The target is the tail fiber assembly protein from Teseptimavirus.

Target sequence: MRKFYNWKYSITYAYGQPTYDVIDKEGNDWYRLMCELEVRPEKWVVGVNPNGSVSWWSDGSVDGTYAPPEGGMVIVCEEFLPDYGQRWVDSEDRWELISEATKAPKEGS

Starting binder sequence: MKKLFDAEVPVKVFLEGEVYTRTAEVEFEVDEETGEVDPSKIKDSSLDGYVVVAKARLEYVNGEPRVKVYDAYAKPIVQ

All structures and outcomes here are computed predictions, and none has been measured in an experiment.

Design 1 makes the replacements S40V and I77L. The binder's S40 grazes target Y15, and its loop residue I77 rests against target Q17 and P18. True or false: the binder is no longer predicted to bind as well as the starting design?

Result: True, it is predicted to bind less well. No reliable binding arrangement emerges, and neither replacement can be blamed alone. The start remains the best design so far.

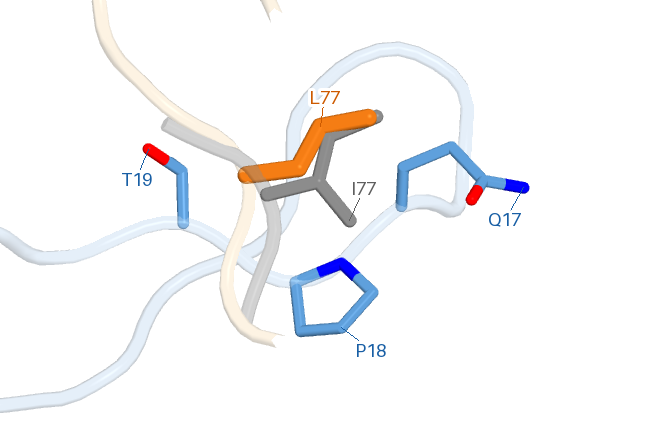
I77L is shown near target Q17, P18 and T19, with the old side chain gray, the new one orange and target residues blue. Here and below, any dashes link polar atoms that lie close in one sampled model; the text goes by what most predictions agree on, which may be fewer bonds.

Design 2 makes K75G. This binder strand lysine forms salt bridges with target D21 and D29, lies against T19 and Y31, and hydrogen-bonds to the backbone of Y20. How does predicted affinity change?

Result: Predicted affinity falls sharply, and the binder cannot be placed with confidence. Glycine removes both the charge and the long side chain, which probably anchor this region.

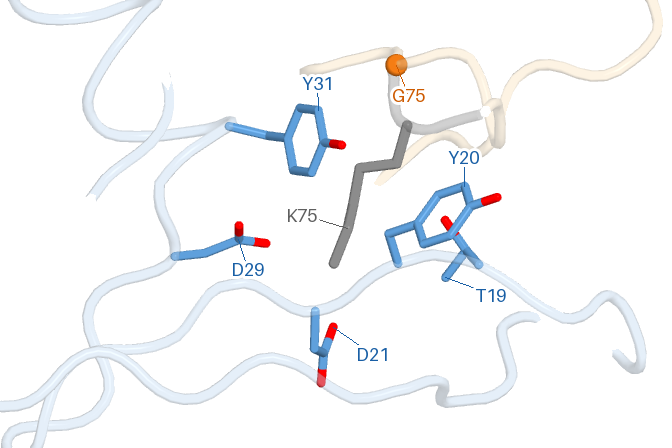
K75G is shown with target T19, Y20, D21, D29 and Y31.

Design 3 combines F14P and V51E. The binder's F14 contacts target M34 and G64, while its V51 sits against target A14, Y15, Q17 and T19. Would you expect the pair to improve or spoil binding?

Result: It badly spoils predicted binding, leaving no dependable pose. Proline may disrupt its strand, and glutamate may be costly to bury, but their effects cannot be separated.

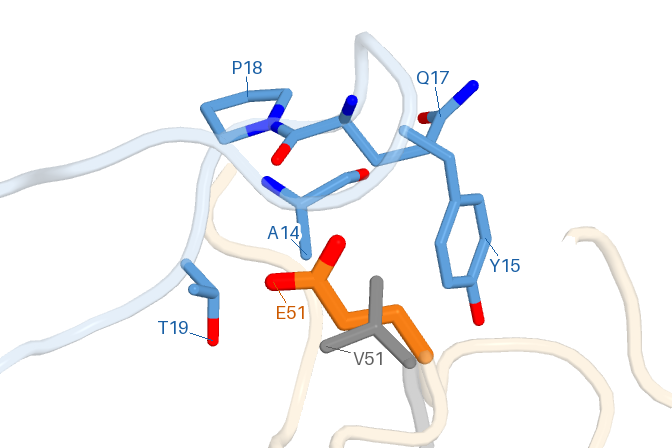
V51E is shown with target A14, Y15, Q17, P18 and T19.

Design 4 pairs V52W with K75L. The binder's V52 makes a backbone hydrogen bond to target Y15, and its K75 pairs with target D21 and D29. True or false: predicted binding drops below that of the best design so far?

Result: True, it drops far below, with no convincing complex. Leucine cannot form lysine's salt bridges, though the bulky tryptophan may also contribute.

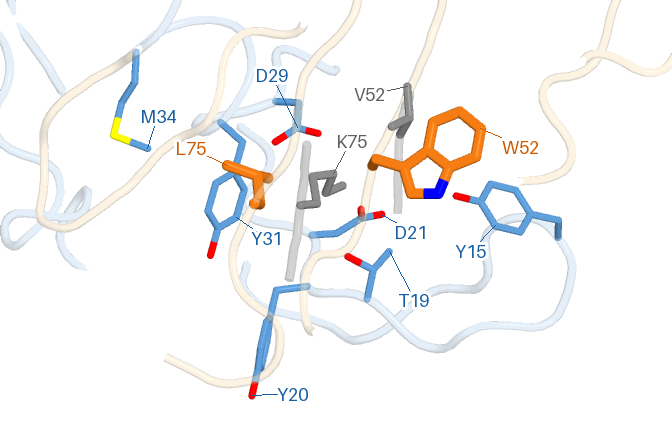
K75L and V52W are shown with target Y15, T19, D21, D29 and Y31.

Design 5 makes K75F alone, putting an aromatic ring where the binder's lysine meets target Y31, D21 and D29. What happens to predicted affinity?

Result: It falls steeply, and the binder's position is uncertain. Hydrophobic bulk apparently cannot stand in for a positive charge beside these aspartates.

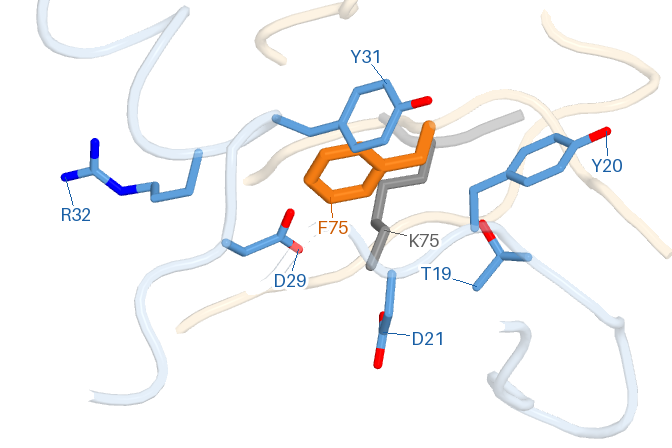
K75F is shown with target T19, Y20, D21, D29, Y31 and R32.

Design 6 introduces S40N and K75Q. Binder S40 lightly touches target Y15, while binder K75 bridges target D21 and D29. Do these amides tend to improve or spoil modelled binding?

Result: They spoil it severely, and no trustworthy pose is predicted. Glutamine can hydrogen-bond but is neutral, which again suggests that charge matters, although S40N is not tested separately.

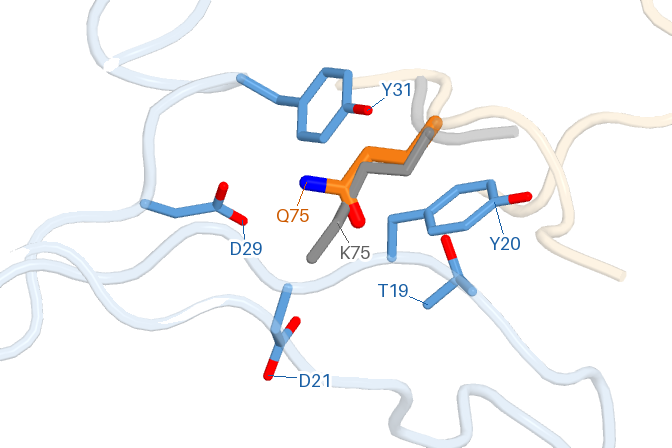
K75Q is shown with target T19, Y20, D21, D29 and Y31.

Design 7 makes K75V, placing a strand-favoring residue where the binder's lysine reaches target T19, Y31 and the aspartates. True or false: the binder is expected to bind less well than the best design so far?

Result: True, predicted binding is much weaker, without a settled pose. Valine suits strands, but probably lacks the reach and charge needed here.

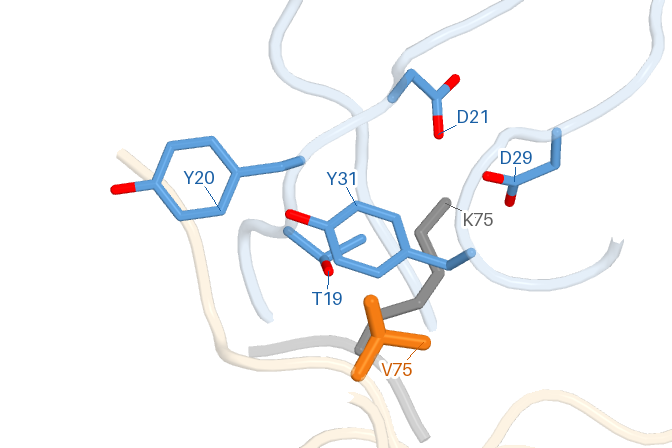
K75V is shown with target T19, Y20, D21, D29 and Y31.

Design 8 makes K12F and F14V in the binder's first strand. K12 leans on target C35, and F14 on target M34 and G64. How does predicted affinity respond?

Result: It falls, so the start is still the best design so far. With no reliable complex to inspect, either the lost charge at 12 or the smaller side chain at 14 could be responsible.

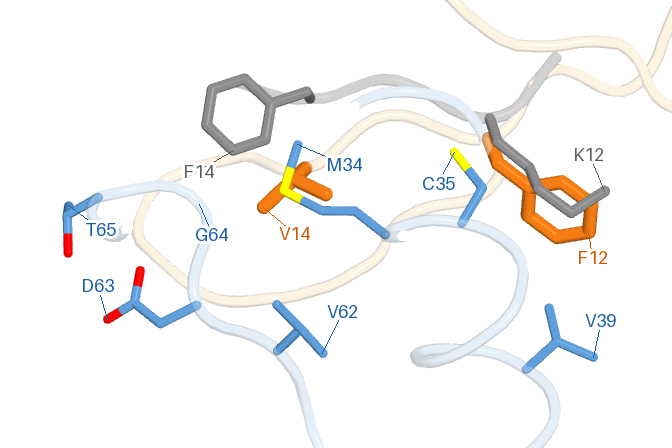
F14V and K12F are shown with target M34, C35, D63 and G64.

Design 9 makes V19A, shortening a side chain on the binder's second strand that touches target C35 and E38. Is this likely to improve or spoil binding?

Result: It improves predicted binding, and V19A is carried forward in the best design so far. A19 has no persistent target contact here, so contacts do not explain the gain. A smaller residue may let the surfaces settle together more easily.

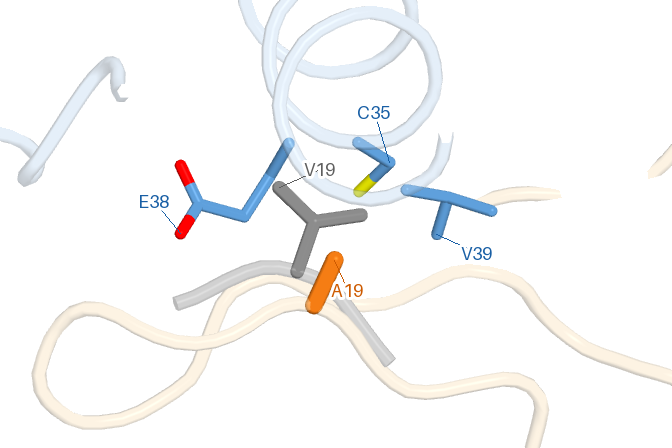
V19A is shown with target C35, E38 and V39.

Design 10 adds D38I on the binder's third strand, where the aspartate makes no lasting target contact. True or false: predicted binding no longer matches that of the best design so far?

Result: True, it is predicted to bind less well. Isoleucine makes no lasting contact either, so the interface offers no direct explanation.

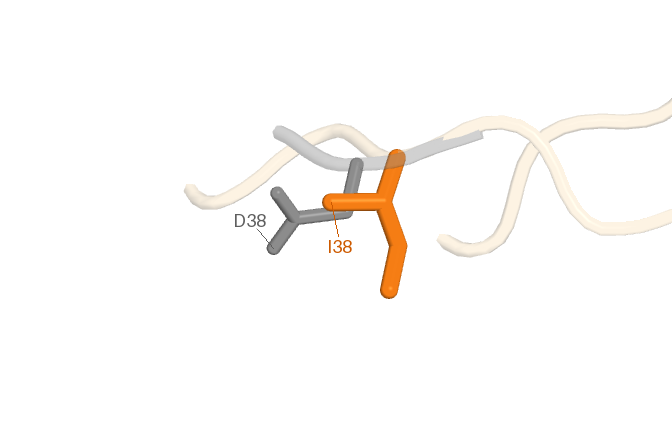
D38I is shown with no target residue close enough to draw.

Design 11 instead adds D71R. The binder's D71, on its fifth strand, lies against target R32 and forms a salt bridge with it. What is the change in predicted affinity?

Result: It falls greatly. R71 touches target R32 and C35. Binder F14 gains contacts with target W30, Y66 and A67, while binder P76 loses target Y31. Exchanging a salt bridge for neighboring positive charges probably costs more than the repacking repays in this particular sequence.

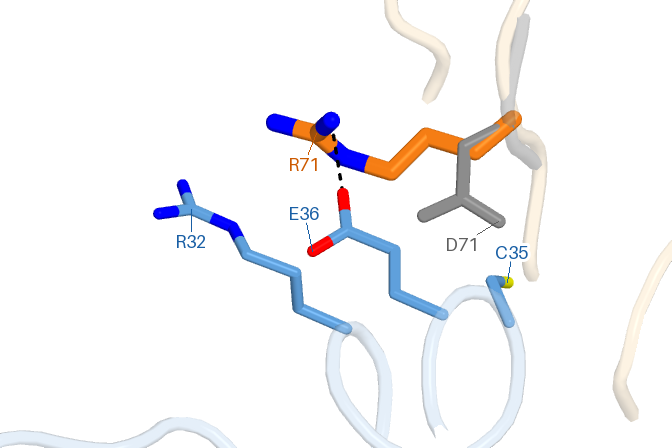
D71R is shown with target R32, C35 and E36.

Design 12 combines G17Y and P76W. The binder's loop residue G17 has no stable target contact, and its P76 rests on target Y31. Do the larger side chains help or harm predicted binding?

Result: They harm it greatly. Y17 only skims target T65 and Y66, while W76 contacts target Y20 and shares a backbone hydrogen bond with it. These contacts do not explain the loss; the glycine or proline may support a useful backbone shape.

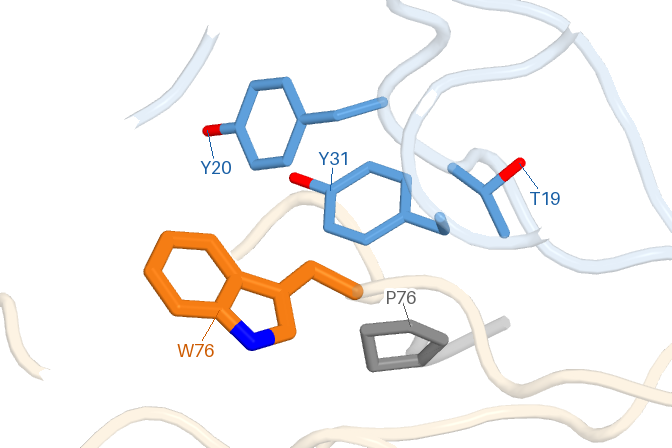
P76W is shown with target T19, Y20 and Y31.

Design 13 makes Y73Q and I77S. Binder Y73 lies against target Y31 and R32, and binder I77 against target Q17. True or false: modelled binding is weaker than in the best design so far?

Result: True, it is modelled as far weaker, with no clear placement. Both replacements remove nonpolar surface, a plausible cause that cannot be assigned to either alone.

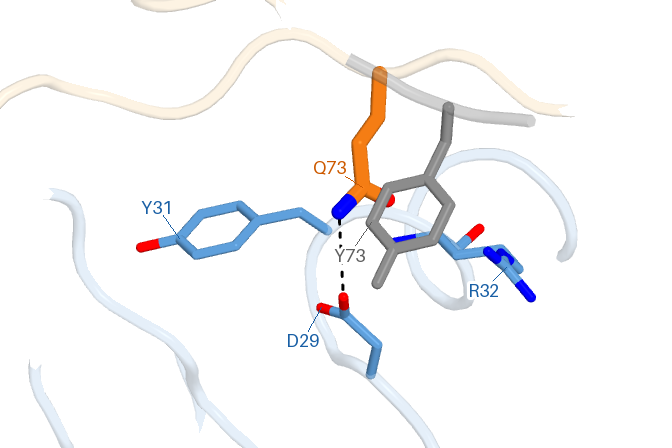
Y73Q is shown with target D29, Y31 and R32.

Design 14 pairs P39Y with V78L. Binder P39 brushes target Y15. Binder V78 contacts target P18, T19 and Y20, with a backbone hydrogen bond to P18. Which way does predicted affinity move?

Result: It drops steeply. L78 keeps those contacts and adds target I11, but Y39 finds no steady partner, and binder V51 loses target Y15 and T19. Either larger residue might disturb the fit.

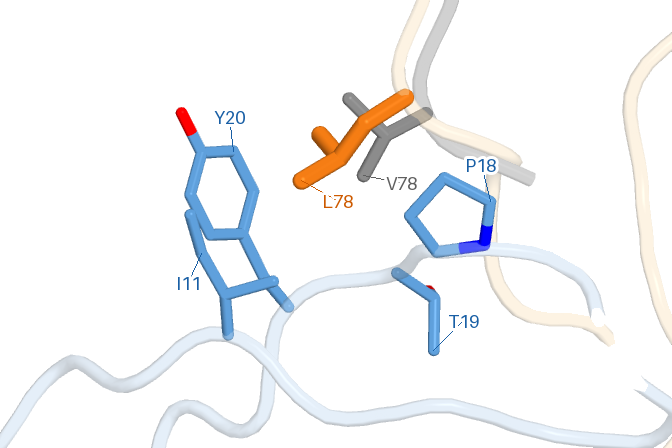
V78L is shown with target I11, P18, T19 and Y20.

Design 15 combines F14I with D71R. Binder F14 touches target M34, and binder D71 forms its salt bridge with target R32. Would you expect this pair to improve or spoil binding?

Result: It improves predicted binding, and both replacements join V19A in the best design so far. I14 contacts target Y31 and M34, while R71 meets target C35 and the like-charged R32. Binder K75 gains a hydrogen bond to target T12 and packing against D21, and binder P76 reaches target Y20, although binder V51 loses contacts.

Only F14I separates this from design 11, so it accounts for the turnaround when R71 is present. The branched isoleucine may seat the binder well enough to offset the repulsion. Whether R71 itself helps is unknown.

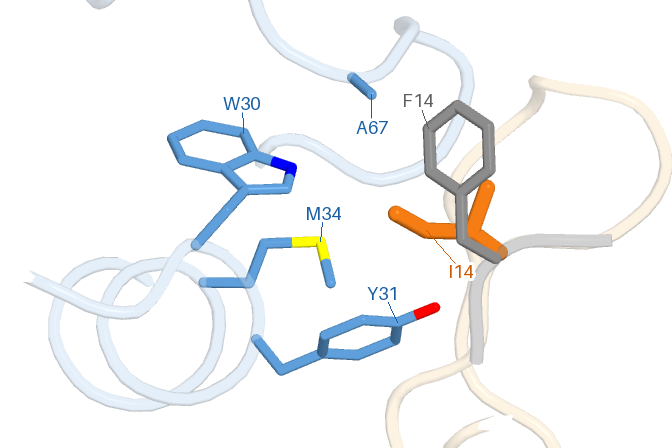
F14I is shown with target W30, Y31, M34 and A67.

Design 16 adds V13A, trimming a binder strand residue that only grazes target Y31. True or false: the binder is predicted to bind less well than the best design so far?

Result: True, and by a wide margin. A13 still grazes Y31, but binder K75 loses its hydrogen bond to target T12. Valine may matter indirectly, by supporting the strand that carries I14.

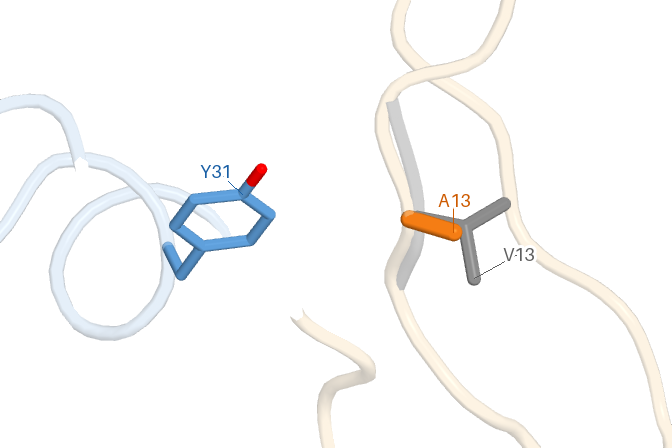
V13A is shown with target Y31.

Design 17 makes I77N in the binder's terminal loop, where isoleucine lightly touches target Q17 through Y20. How is predicted affinity affected?

Result: It falls sharply, and no credible pose remains. Such light contacts hardly explain this, though isoleucine may help position the neighboring binder residues P76 and V78.

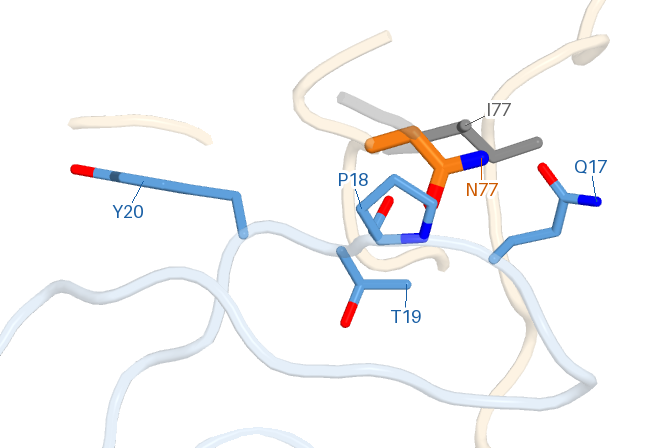
I77N is shown with target Q17, P18, T19 and Y20.

Design 18 makes G17F and V78M. Binder G17 skims target T65, Y66 and A67, while binder V78 nestles among target I11, P18, T19 and Y20. Does the pair strengthen or weaken modelled binding?

Result: It weakens it greatly, leaving the predicted complex unresolved. Crowding at either site is plausible, as is a loss of loop flexibility without glycine.

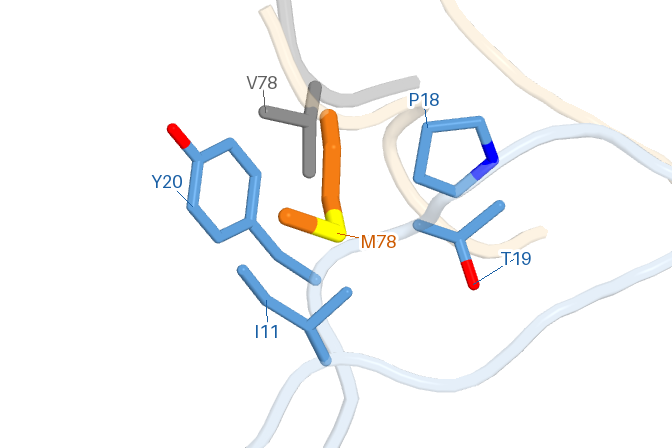
V78M is shown with target I11, P18, T19 and Y20.

Design 19 makes K55E on the binder's fourth strand, where the lysine currently has no consistent target contact. True or false: predicted binding falls short of the best design so far?

Result: False, it is now predicted to bind better, and K55E is kept. E55 rests against target R32 and forms a salt bridge, probably restoring the acidic partner lost with D71R. Binder I14, E18 and V51 gain contacts with target A67, G64 and A14, respectively. Binder K75 loses its hydrogen bond to target T12, suggesting that this bond is dispensable.

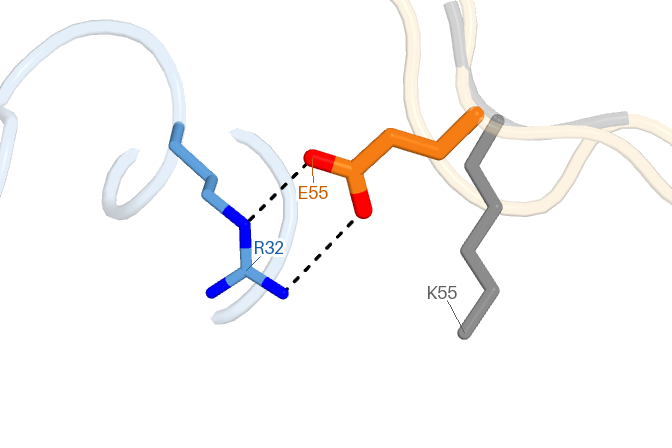
K55E is shown with target R32.

The best design overall is design 19, which carries F14I, V19A, K55E and D71R and is predicted to bind far better than the start.

Final binder sequence: MKKLFDAEVPVKVILEGEAYTRTAEVEFEVDEETGEVDPSKIKDSSLDGYVVVAEARLEYVNGEPRVKVYRAYAKPIVQ

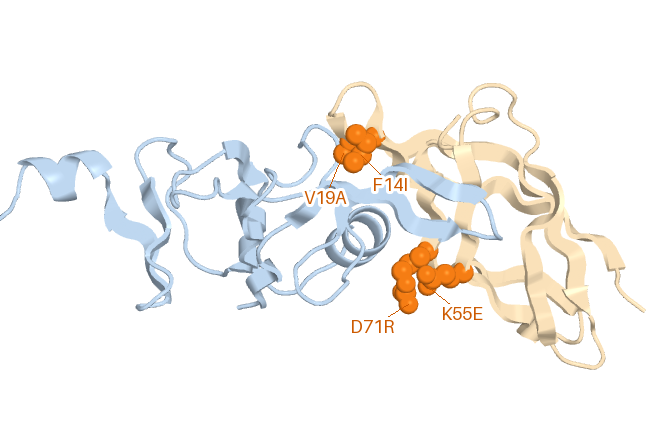
The final complex is shown with the target pale blue, the binder pale orange and the side chains that differ from the start as orange spheres.

For this target, the predictions favor a lysine at binder position 75, reaching target D21 and D29, and an acidic partner for target R32, supplied here by E55. They favor nonpolar packing around target Y31, M34 and C35, provided by binder Y73 and, at least alongside R71, isoleucine at 14. Small alanine suits position 19, whose backbone hydrogen-bonds to target G64 and T65 in the confidently modelled final complex. Binder P76 and V78 pair with the backbone of target Y20 and P18, while binder P39 and V51 cover target Y15.

The predictions argue against neutral residues at binder position 75, alanine at 13, isoleucine at 38, asparagine at 77, and arginine at 71 while F14 remains. Larger residues at 17, 39, 76 and 78 also look risky, though they appear only in paired replacements.